# Interface edits in a helical minibinder against a Brassica TF-B3 domain-containing protein

The surface covered by the binder on its target, a TF-B3 domain-containing protein from Brassica, consisted mostly of loops. These presented a patch of aromatic and aliphatic side chains, flanked by an aspartate and a serine. The starting design, a 77-residue minibinder, lay against this patch with its second and third helices. None of the binders was made or assayed, so all structures and binding effects are predictions.

Target sequence: MAGTDLYPDAPFDPKSERNIFITLTESEIGLSNTITMSKELLEANVFIYLPSKDVTGLIQHNEAILMDVFDYDTKITTTHIIRKDGDKDFKFHGWNTVLQGKHFRTDDTIVFWWDVFHLRLNFKQFMFSFV

Starting binder sequence: MTARELFEKGQRTLAEARRTESAELMRRAILLTFAARSKARREGLPGELSDFYLNSGLRLSYEYRRLVLRLRRRARQ

Predicted starting complex, target first:
């Protein structure tokens, strides 16, 4: 039909147990150009949807993959290199491209959730810090 | 529902989605297929079966994106 919605097919569900909430640090809104996610959260909510060979490469062989992030607020897709950082964390590189035109503060909360239809992460600003 | 029952329902939905070229039914088939993978892991089923469900879902997601692109091209013409 004409006028079909271009939004992702996996909308944000605030009650979903699959949501990944990140409280932003000063470095993550500034100079690091990275955001950190725990291995545990990624394994539970993202890696279960990736090819097993990719997951093995990420975890056991320190390999990197490219991962698309769709910004629900701007409708822009950006692509990031994902690589393990230490035993318990992963970093998303090139994060400043998502920050452009936004006014995040330390302790703001953002949310990610996997989109099995587009095989990407969806991203949304969730909550401002009140302090 | 068991992992097998979820997968089989996904397969029936997929057949209808393909017949009708329905993006909505394709989305449902994909959700059922990944639910089957998740259920298989909770039921402790062999890794090979869980991987089969996973790979099925990945292939369906690729097919879905191709379907949506085809439908959008058709709507523009």
């Amino acid at each position: 039909m004409a006028g079909t919605d271009l939004y992702p097919d996996a909308p944000f569900d605030p009650k979903s147990e699959r949501n990944i909430f990140i409280t932003l640090t000063e470095s993550e809104i500034g100079l690091s150009n990275t955001i950190t996610m725990s291995k545990e959260l990624l394994e539970a909510n993202v890696f279960i949807y990736l090819p097993s060979k990719d997951v093995t490469g990420l975890i056991q062989h320190n390999e990197a993959i490219l991962m698309d992030v769709f910004d629900y607020d701007t409708k822009i897709t950006t692509t990031h290199i994902i690589r393990k950082d230490g035993d318990k964390d992963f970093k998303f590189h090139g994060w400043n491209t998502v920050l452009q035109g936004k006014h995040f503060r330390t302790d703001d909360t953002i949310v990610f959730w996997w989109d099995v239809f587009h095989l990407r992460l969806n991203f949304k600003q969730f909550m401002f810090s009140f302090v | 529902m068991t992992a097998r029952e979820l997968f089989e329902k996904g397969q029936r939905t997929l057949a209808e989605a393909r017949r009708t070229e329905s993006a909505e039914l394709m989305r449902r088939a994909i959700l059922l297929t990944f639910a089957a993978r998740s259920k298989a892991r909770r039921e402790g089923l062999p890794g090979e079966l869980s991987d089969f469900y996973l790979n099925s879902g990945l292939r369906l997601s690729y097919e879905y994106r191709r379907l949506v692109l085809r439908l959008r091209r058709r709507a523009r013409q």

Each mutant was derived from, and compared with, the best design up to that point, termed the incumbent.

## 1. S61Y

The binder was altered by S61Y in helix 3, where Ser61 had hydrogen-bonded to the backbone of target Val116 and touched target Leu119. Its predicted grip on the target was thereby loosened. No reliable bound arrangement emerged, and the edit was dropped. A site so near the target backbone probably lacked room for an aromatic ring.

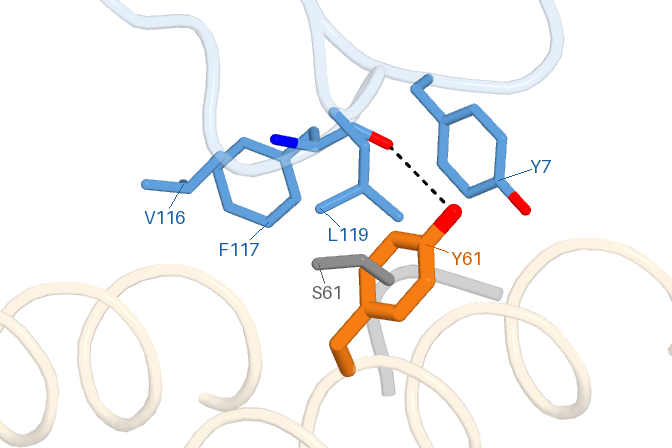
S61Y is shown near target Val116, Phe117 and Leu119, with the old side chain gray, the new one orange and target residues blue. Only one of the repeated predictions is pictured each time, with dashes for its possible hydrogen bonds; a bond that most other predictions lack is treated as absent in the text.

## 2. F34Q and L54Y

F34Q and L54Y replaced two binder residues that rested on target Tyr49: Phe34 of helix 2, which also met target Val116, and Leu54 of helix 3. This mutant was predicted to engage the target less strongly than the incumbent did. Its placement was uncertain. Added polarity or bulk may have disturbed a hydrophobic cluster, but the two effects could not be separated.

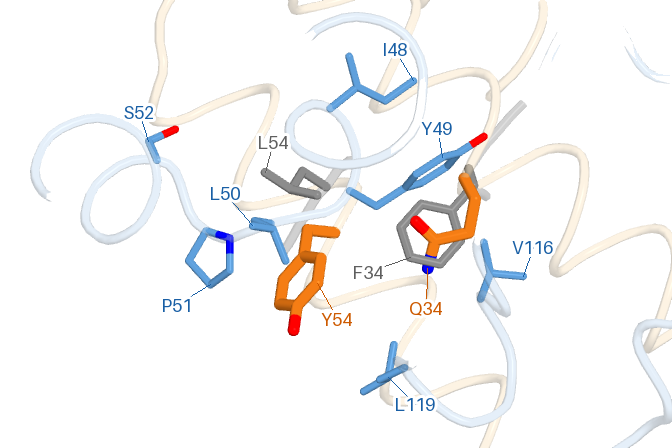
F34Q and L54Y are shown with target Tyr49, Pro51 and Val116.

## 3. R27Y and F34V

R27Y and F34V both lay in helix 2. Binder Arg27 had formed a salt bridge with target Asp9 and touched target Phe117, while binder Phe34 covered target Tyr49 and Val116. According to the structural model, the pair decreased binding. No dependable contacts could be assigned; the lost charge, the smaller hydrophobic surface at position 34, or both may have been responsible.

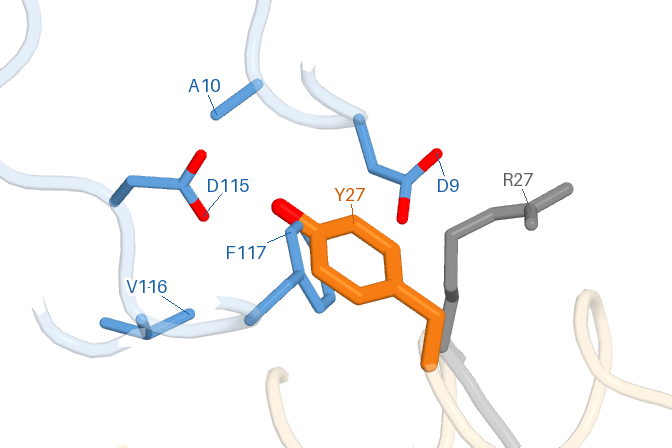
R27Y is overlaid on the earlier design's pose, beside target Asp9 and Phe117.

## 4. I30V and L58V

I30V and L58V each shortened a binder side chain by one carbon. Ile30 in helix 2 had contacted target Val116 and Phe117, and Leu58 in helix 3 had contacted target Pro51 and Leu119. The pair was annotated as strongly affinity-enhancing in the prediction, and the mutant became the incumbent.

Binder Val30 retained only target Phe117, and binder Val58 only target Leu119, which binder Ser61 no longer touched. However, binder Arg37 gained hydrogen bonds to the backbone of target Ile48 and Leu50, and binder Ser38 bonded to target Arg18. The smaller side chains may have let the helices settle into a position that allowed these bonds.

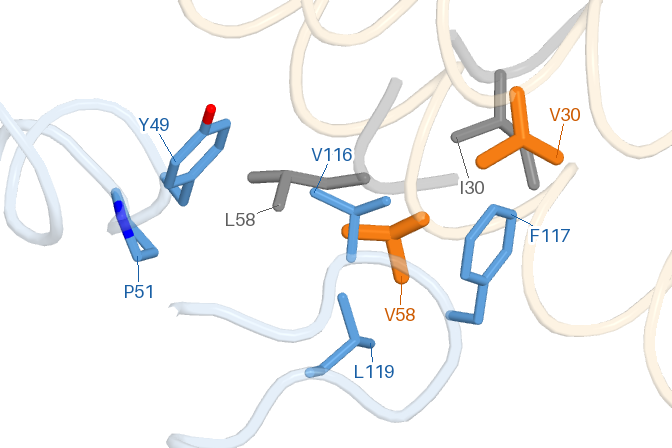
I30V and L58V are shown with target Pro51, Val116, Phe117 and Leu119.

## 5. F34Y and R37D

The binder was altered by F34Y, at the ring lying against target Tyr49 and Val116, and by R37D, at the helix 2 arginine bonded to the backbone of target Ile48 and Leu50. Its modelled grip was greatly loosened, and no well-defined complex resulted. Aspartate cannot donate hydrogen bonds to backbone carbonyls as arginine does, although the added hydroxyl at position 34 may also have been costly.

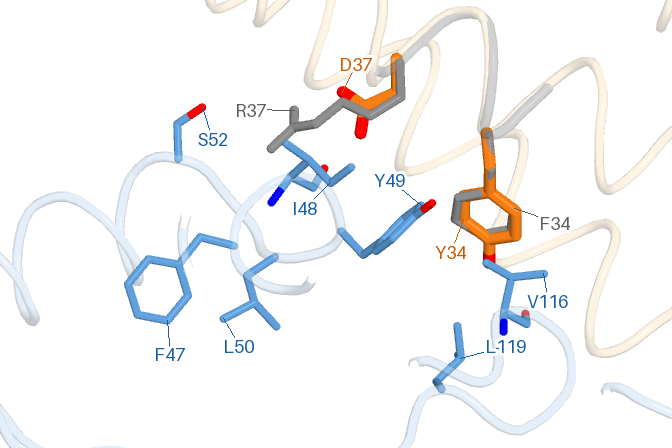
F34Y and R37D are overlaid on the earlier design's pose, near target Ile48, Tyr49, Leu50 and Val116.

## 6. R27E and R42G

R27E and R42G removed two arginines from binder helix 2. In the incumbent, Arg27 leaned on target Phe117, and Arg42 lay near the similarly charged target Arg18. The mutant was computed to engage the target far less strongly than the incumbent did, and could not be placed with confidence. Glutamate may have been repelled by target Asp9, and glycine may have destabilized the helix.

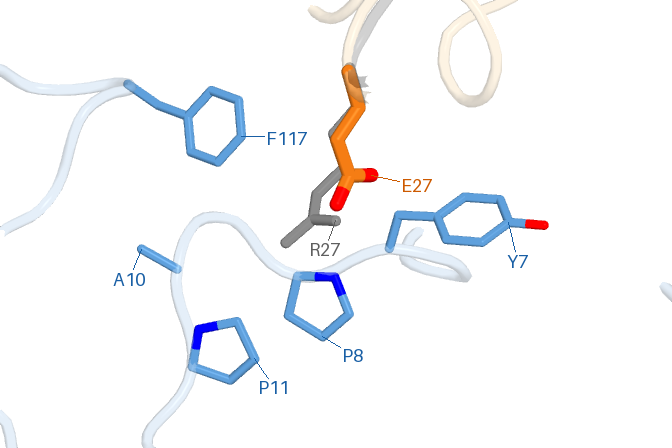
R27E is overlaid on the earlier design's pose, near target Tyr7, Pro8 and Phe117.

## 7. R41Y

R41Y replaced a helix 2 arginine that only grazed target Phe47 and Ile48. According to the structural model, the edit increased binding, and it was carried forward. Binder Tyr41 packed against both residues, suggesting that a ring suited this hydrophobic spot better than a flexible, charged chain. Binder Arg37 also came to rest on target Ile48, and binder Arg42 bonded to the backbone of target Ala44, while the bond from binder Ser38 to target Arg18 was lost.

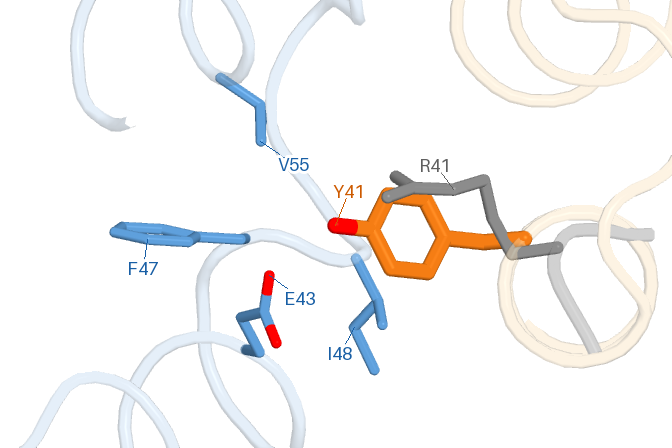
R41Y is shown with target Glu43, Phe47, Ile48 and Val55.

## 8. L54F

L54F enlarged binder Leu54, which by now nestled against target Tyr49, Leu50 and Pro51. Its computed annotation was strongly affinity-reducing. The phenylalanine touched the same residues, and binder Ser38 reached target Ile48, but binder Arg37 lost its hold on Ile48 and binder Tyr41 left target Phe47. The larger ring probably shifted the binder at the expense of contacts along helix 2.

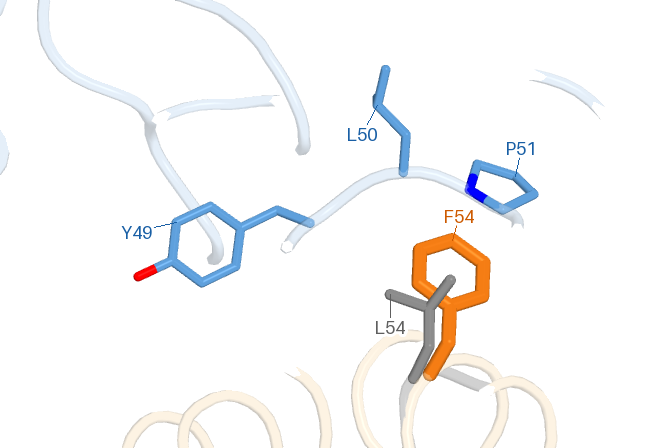
L54F is shown with target Tyr49, Leu50 and Pro51.

## 9. R27V

The binder was altered by R27V, removing an arginine that touched target Phe117 and held target Asp9 through packing, a salt bridge and a backbone hydrogen bond. Its predicted grip was thereby loosened. The valine kept only Phe117, and the hydrogen bonds from binder Tyr64 to target Asp9 and from binder Arg42 to target Ala44 disappeared. New contacts elsewhere with target Tyr7, Pro8 and Glu43 apparently did not compensate for the losses around Asp9.

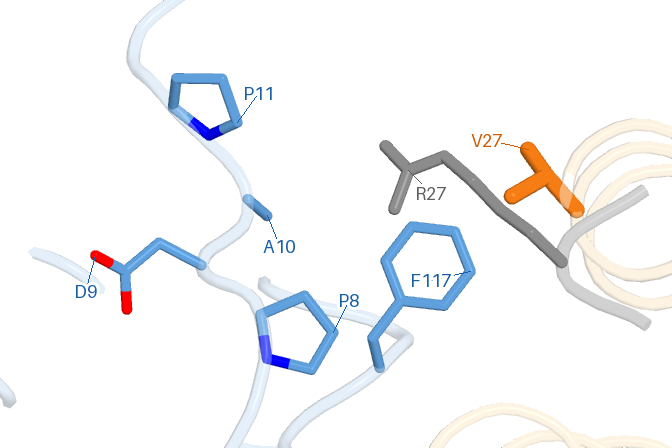
R27V is shown with target Pro8, Asp9 and Phe117.

## 10. F7Y and Y41R

F7Y changed a helix 1 residue with no persistent target contact, and Y41R removed the binder ring lying on target Phe47 and Ile48. The mutant was predicted to engage the target less strongly than the incumbent did. Binder Arg41 bonded to the backbone of Phe47 instead of packing, and binder Arg37 and Arg42 also gave up contacts. Since mutant 7 had isolated the opposite exchange, Y41R was the likelier cause.

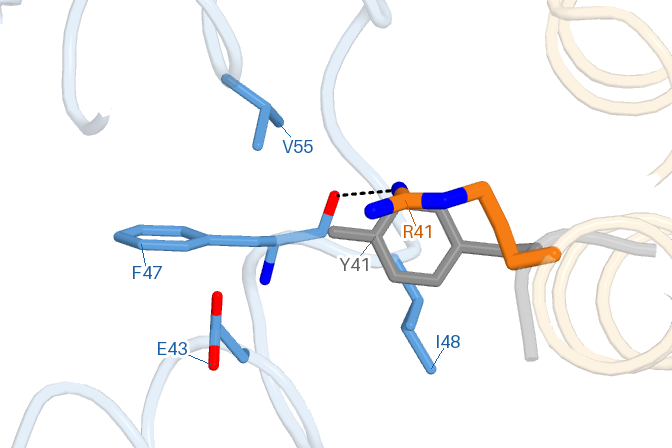
Y41R is shown with target Glu43, Phe47 and Ile48.

## 11. Y41E

Y41E put an acidic side chain in place of the same binder ring against target Phe47 and Ile48. According to the structural model, it sharply decreased binding, leaving no trustworthy bound arrangement. A carboxylate was presumably a poor match for these hydrophobic residues and may also have been repelled by target Glu43.

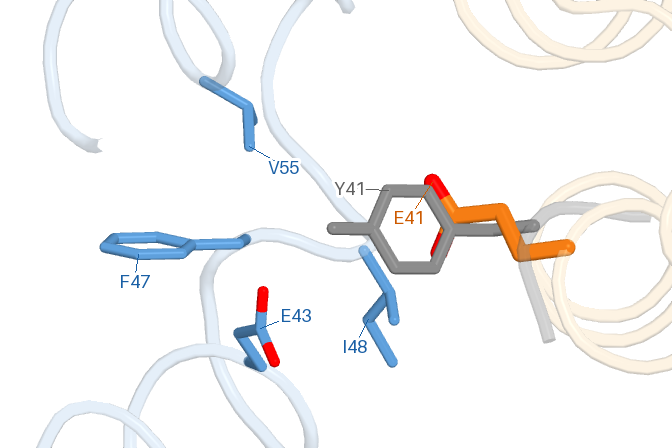
Y41E is overlaid on the earlier design's pose, beside target Glu43, Phe47 and Ile48.

## 12. L54N

L54N substituted a polar residue of similar size for binder Leu54, which sat on target Tyr49, Leu50 and Pro51. The prediction marked it as strongly affinity-reducing, and the binder's position was unresolved. Together with L54F, this suggested that the site required both nonpolar character and a side chain of about leucine's dimensions.

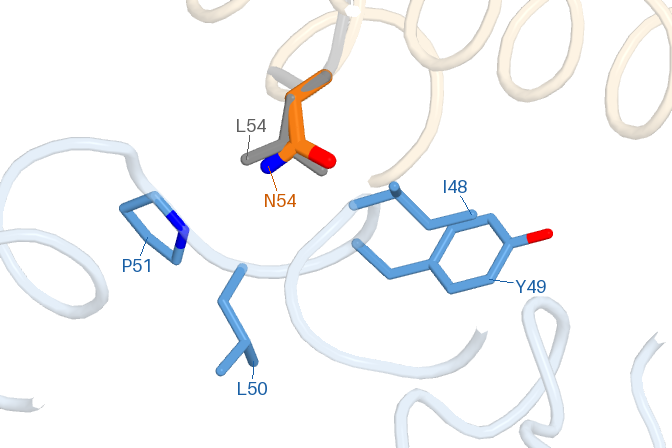
L54N is overlaid on the earlier design's pose, near target Tyr49, Leu50 and Pro51.

## 13. G47V

The binder was altered by G47V, at a helix 3 glycine in marginal contact with target Ser52. Its predicted grip was thereby tightened, and the mutant became the incumbent. The valine likewise only brushed Ser52, and binder Tyr41 lost its packing against target Phe47, so the contacts did not explain the gain. Replacing a flexible glycine may have steadied the helix.

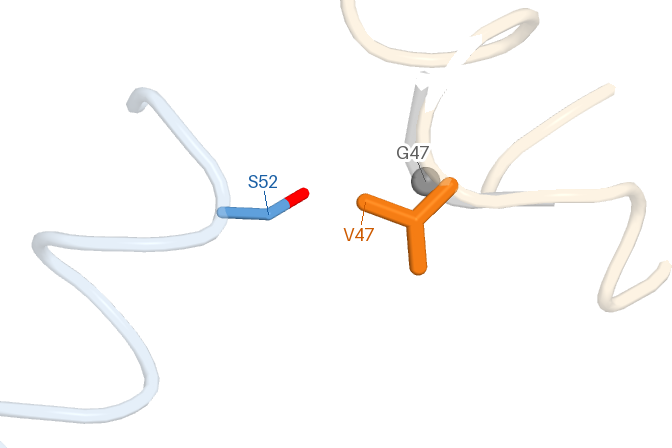
G47V is shown with target Ser52.

## 14. V58D and S61A

V58D and S61A both lay in binder helix 3, where Val58 met target Leu119, and Ser61 bonded to the backbone of target Val116 and touched target Phe117. The mutant was expected to engage the target far less strongly than the incumbent did. The aspartate scarcely reached Leu119, and the alanine kept Phe117 but lacked the bonding hydroxyl. Binder Tyr62 and Tyr64 also separated from target Leu119 and Asp9, respectively. Either the charge beside a hydrophobic residue or the missing hydrogen bond could have unseated the helix.

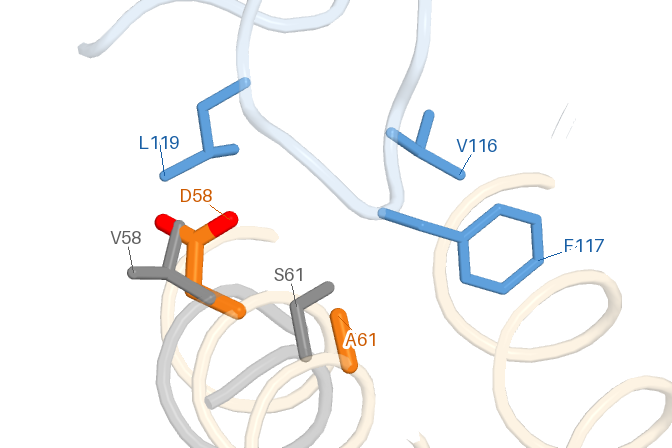
V58D and S61A are shown with target Val116, Phe117 and Leu119.

## 15. V30L

V30L lengthened binder Val30, which contacted target Phe117. According to the structural model, the edit decreased binding. The leucine additionally reached target Val116, binder Ser61 met target Leu119, and binder Arg72 formed a salt bridge with target Asp5. However, target Asp9 lost its backbone hydrogen bond with binder Arg27 and its contacts with binder Tyr64. Leucine's shape may have nudged the binder away from these polar interactions.

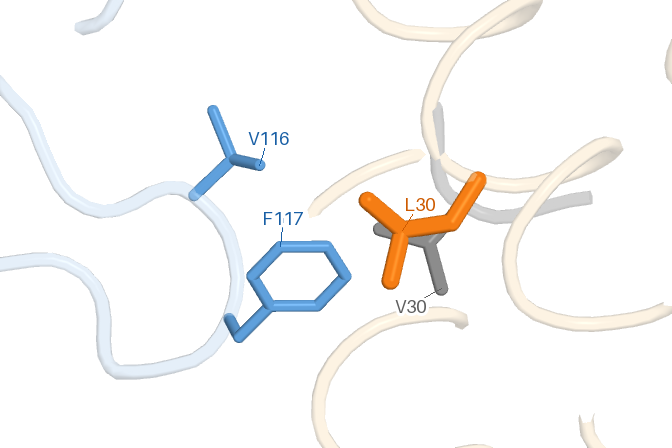
V30L is shown with target Val116 and Phe117.

## 16. R37F and Y62R

R37F removed the binder arginine bonded to the backbone of target Ile48 and Leu50, and Y62R replaced a helix 3 ring resting on target Leu119. The computed annotation for the pair was strongly affinity-reducing, and no credible complex was obtained. Plausible causes were phenylalanine's inability to make those hydrogen bonds and the new charge beside Leu119, but neither edit was examined alone.

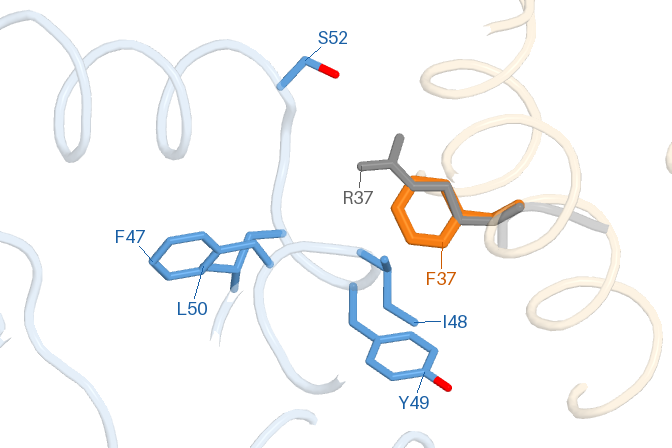
R37F is overlaid on the earlier design's pose, near target Ile48, Tyr49 and Leu50.

## 17. D51T

The binder was altered by D51T in helix 3, where Asp51 had lain against target Ser52 and hydrogen-bonded to both its backbone and side chain. Its modelled grip was greatly loosened. The threonine made only glancing contact with Ser52, and binder Leu54 lost target Leu50. A hydroxyl on a short, branched side chain probably could not reproduce the carboxylate's bonding geometry.

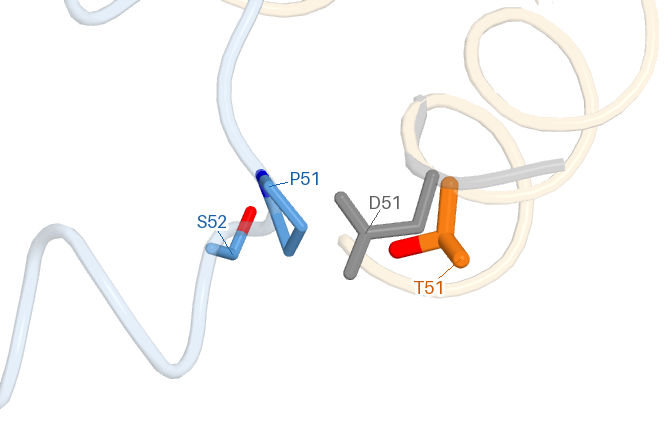
D51T is shown with target Pro51 and Ser52.

## 18. D51G

D51G deleted the same binder side chain that was hydrogen-bonded to target Ser52. This mutant was predicted to engage the target far less strongly than the incumbent did. The glycine made no lasting contact, and binder Tyr62 lost target Leu119. Added flexibility may have contributed, but the similar result with threonine pointed to the missing carboxylate.

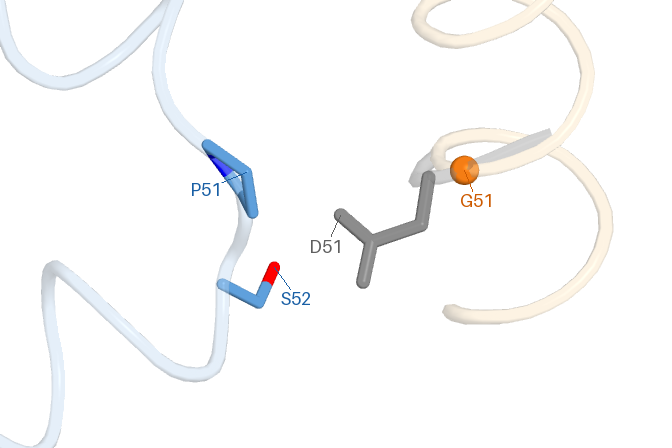
D51G is shown with target Pro51 and Ser52.

## 19. V30I

V30I restored the starting residue in place of binder Val30, which rested on target Phe117. According to the structural model, binding was essentially unaffected, and the incumbent was retained. Like leucine, isoleucine touched both target Val116 and Phe117, so its better tolerance may have reflected the β-branched shape it shares with valine. The result also suggested that L58V supplied most of the gain in mutant 4, although other positions had since changed.

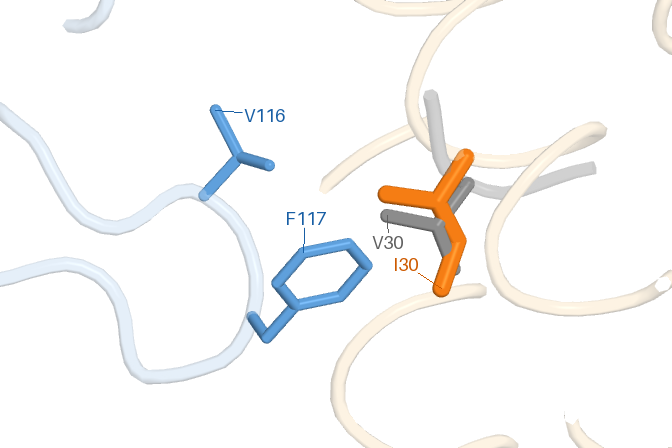
V30I is shown with target Val116 and Phe117.

## Final design and preferences of the target

The best design was mutant 13, which carried I30V, R41Y, G47V and L58V. It had a confidently modelled interface and was predicted to bind far better than the starting design.

Final binder sequence: MTARELFEKGQRTLAEARRTESAELMRRAVLLTFAARSKAYREGLPVELSDFYLNSGVRLSYEYRRLVLRLRRRARQ

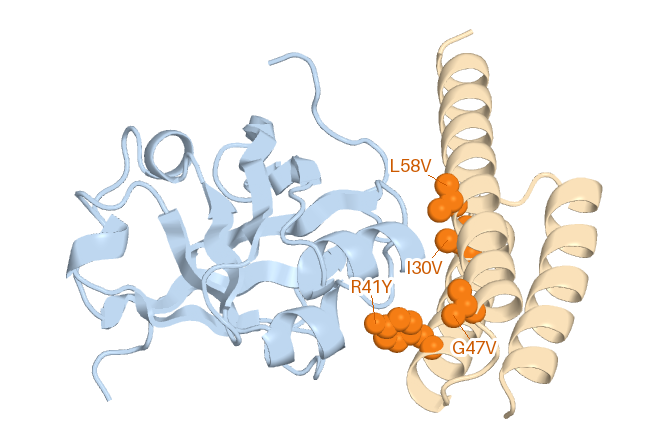
The whole final complex is shown with the target pale blue, the binder pale orange and the side chains that differ from the start as orange spheres.

The predictions favored a closely fitted hydrophobic center. On the binder, this meant valine or isoleucine at position 30 against target Phe117, leucine at 54 against target Tyr49, Leu50 and Pro51, and a compact valine at 58 against target Leu119. Tyrosine was preferred at 41, beside target Ile48, and valine over glycine at 47. Binder Leu31, Phe34 and Tyr62 completed the packing, although their individual contributions were not isolated.

Around this center, the predictions favored well-placed polar side chains: aspartate at binder position 51 for target Ser52, and arginine at 27, accompanied by binder Tyr64, for target Asp9. Binder Arg37 and Ser61 hydrogen-bonded to the backbone of the target's loops and appeared worth keeping, though the evidence for Arg37 came only from paired edits.

The predictions disfavored aromatic bulk at binder positions 54 and 61, leucine at 30, acidic or small polar groups facing hydrophobic residues, and loss of the bonds to target Asp9 or Ser52. On this surface, a side chain that let its neighbors keep their hydrogen bonds generally fared better than one that added contacts at their expense.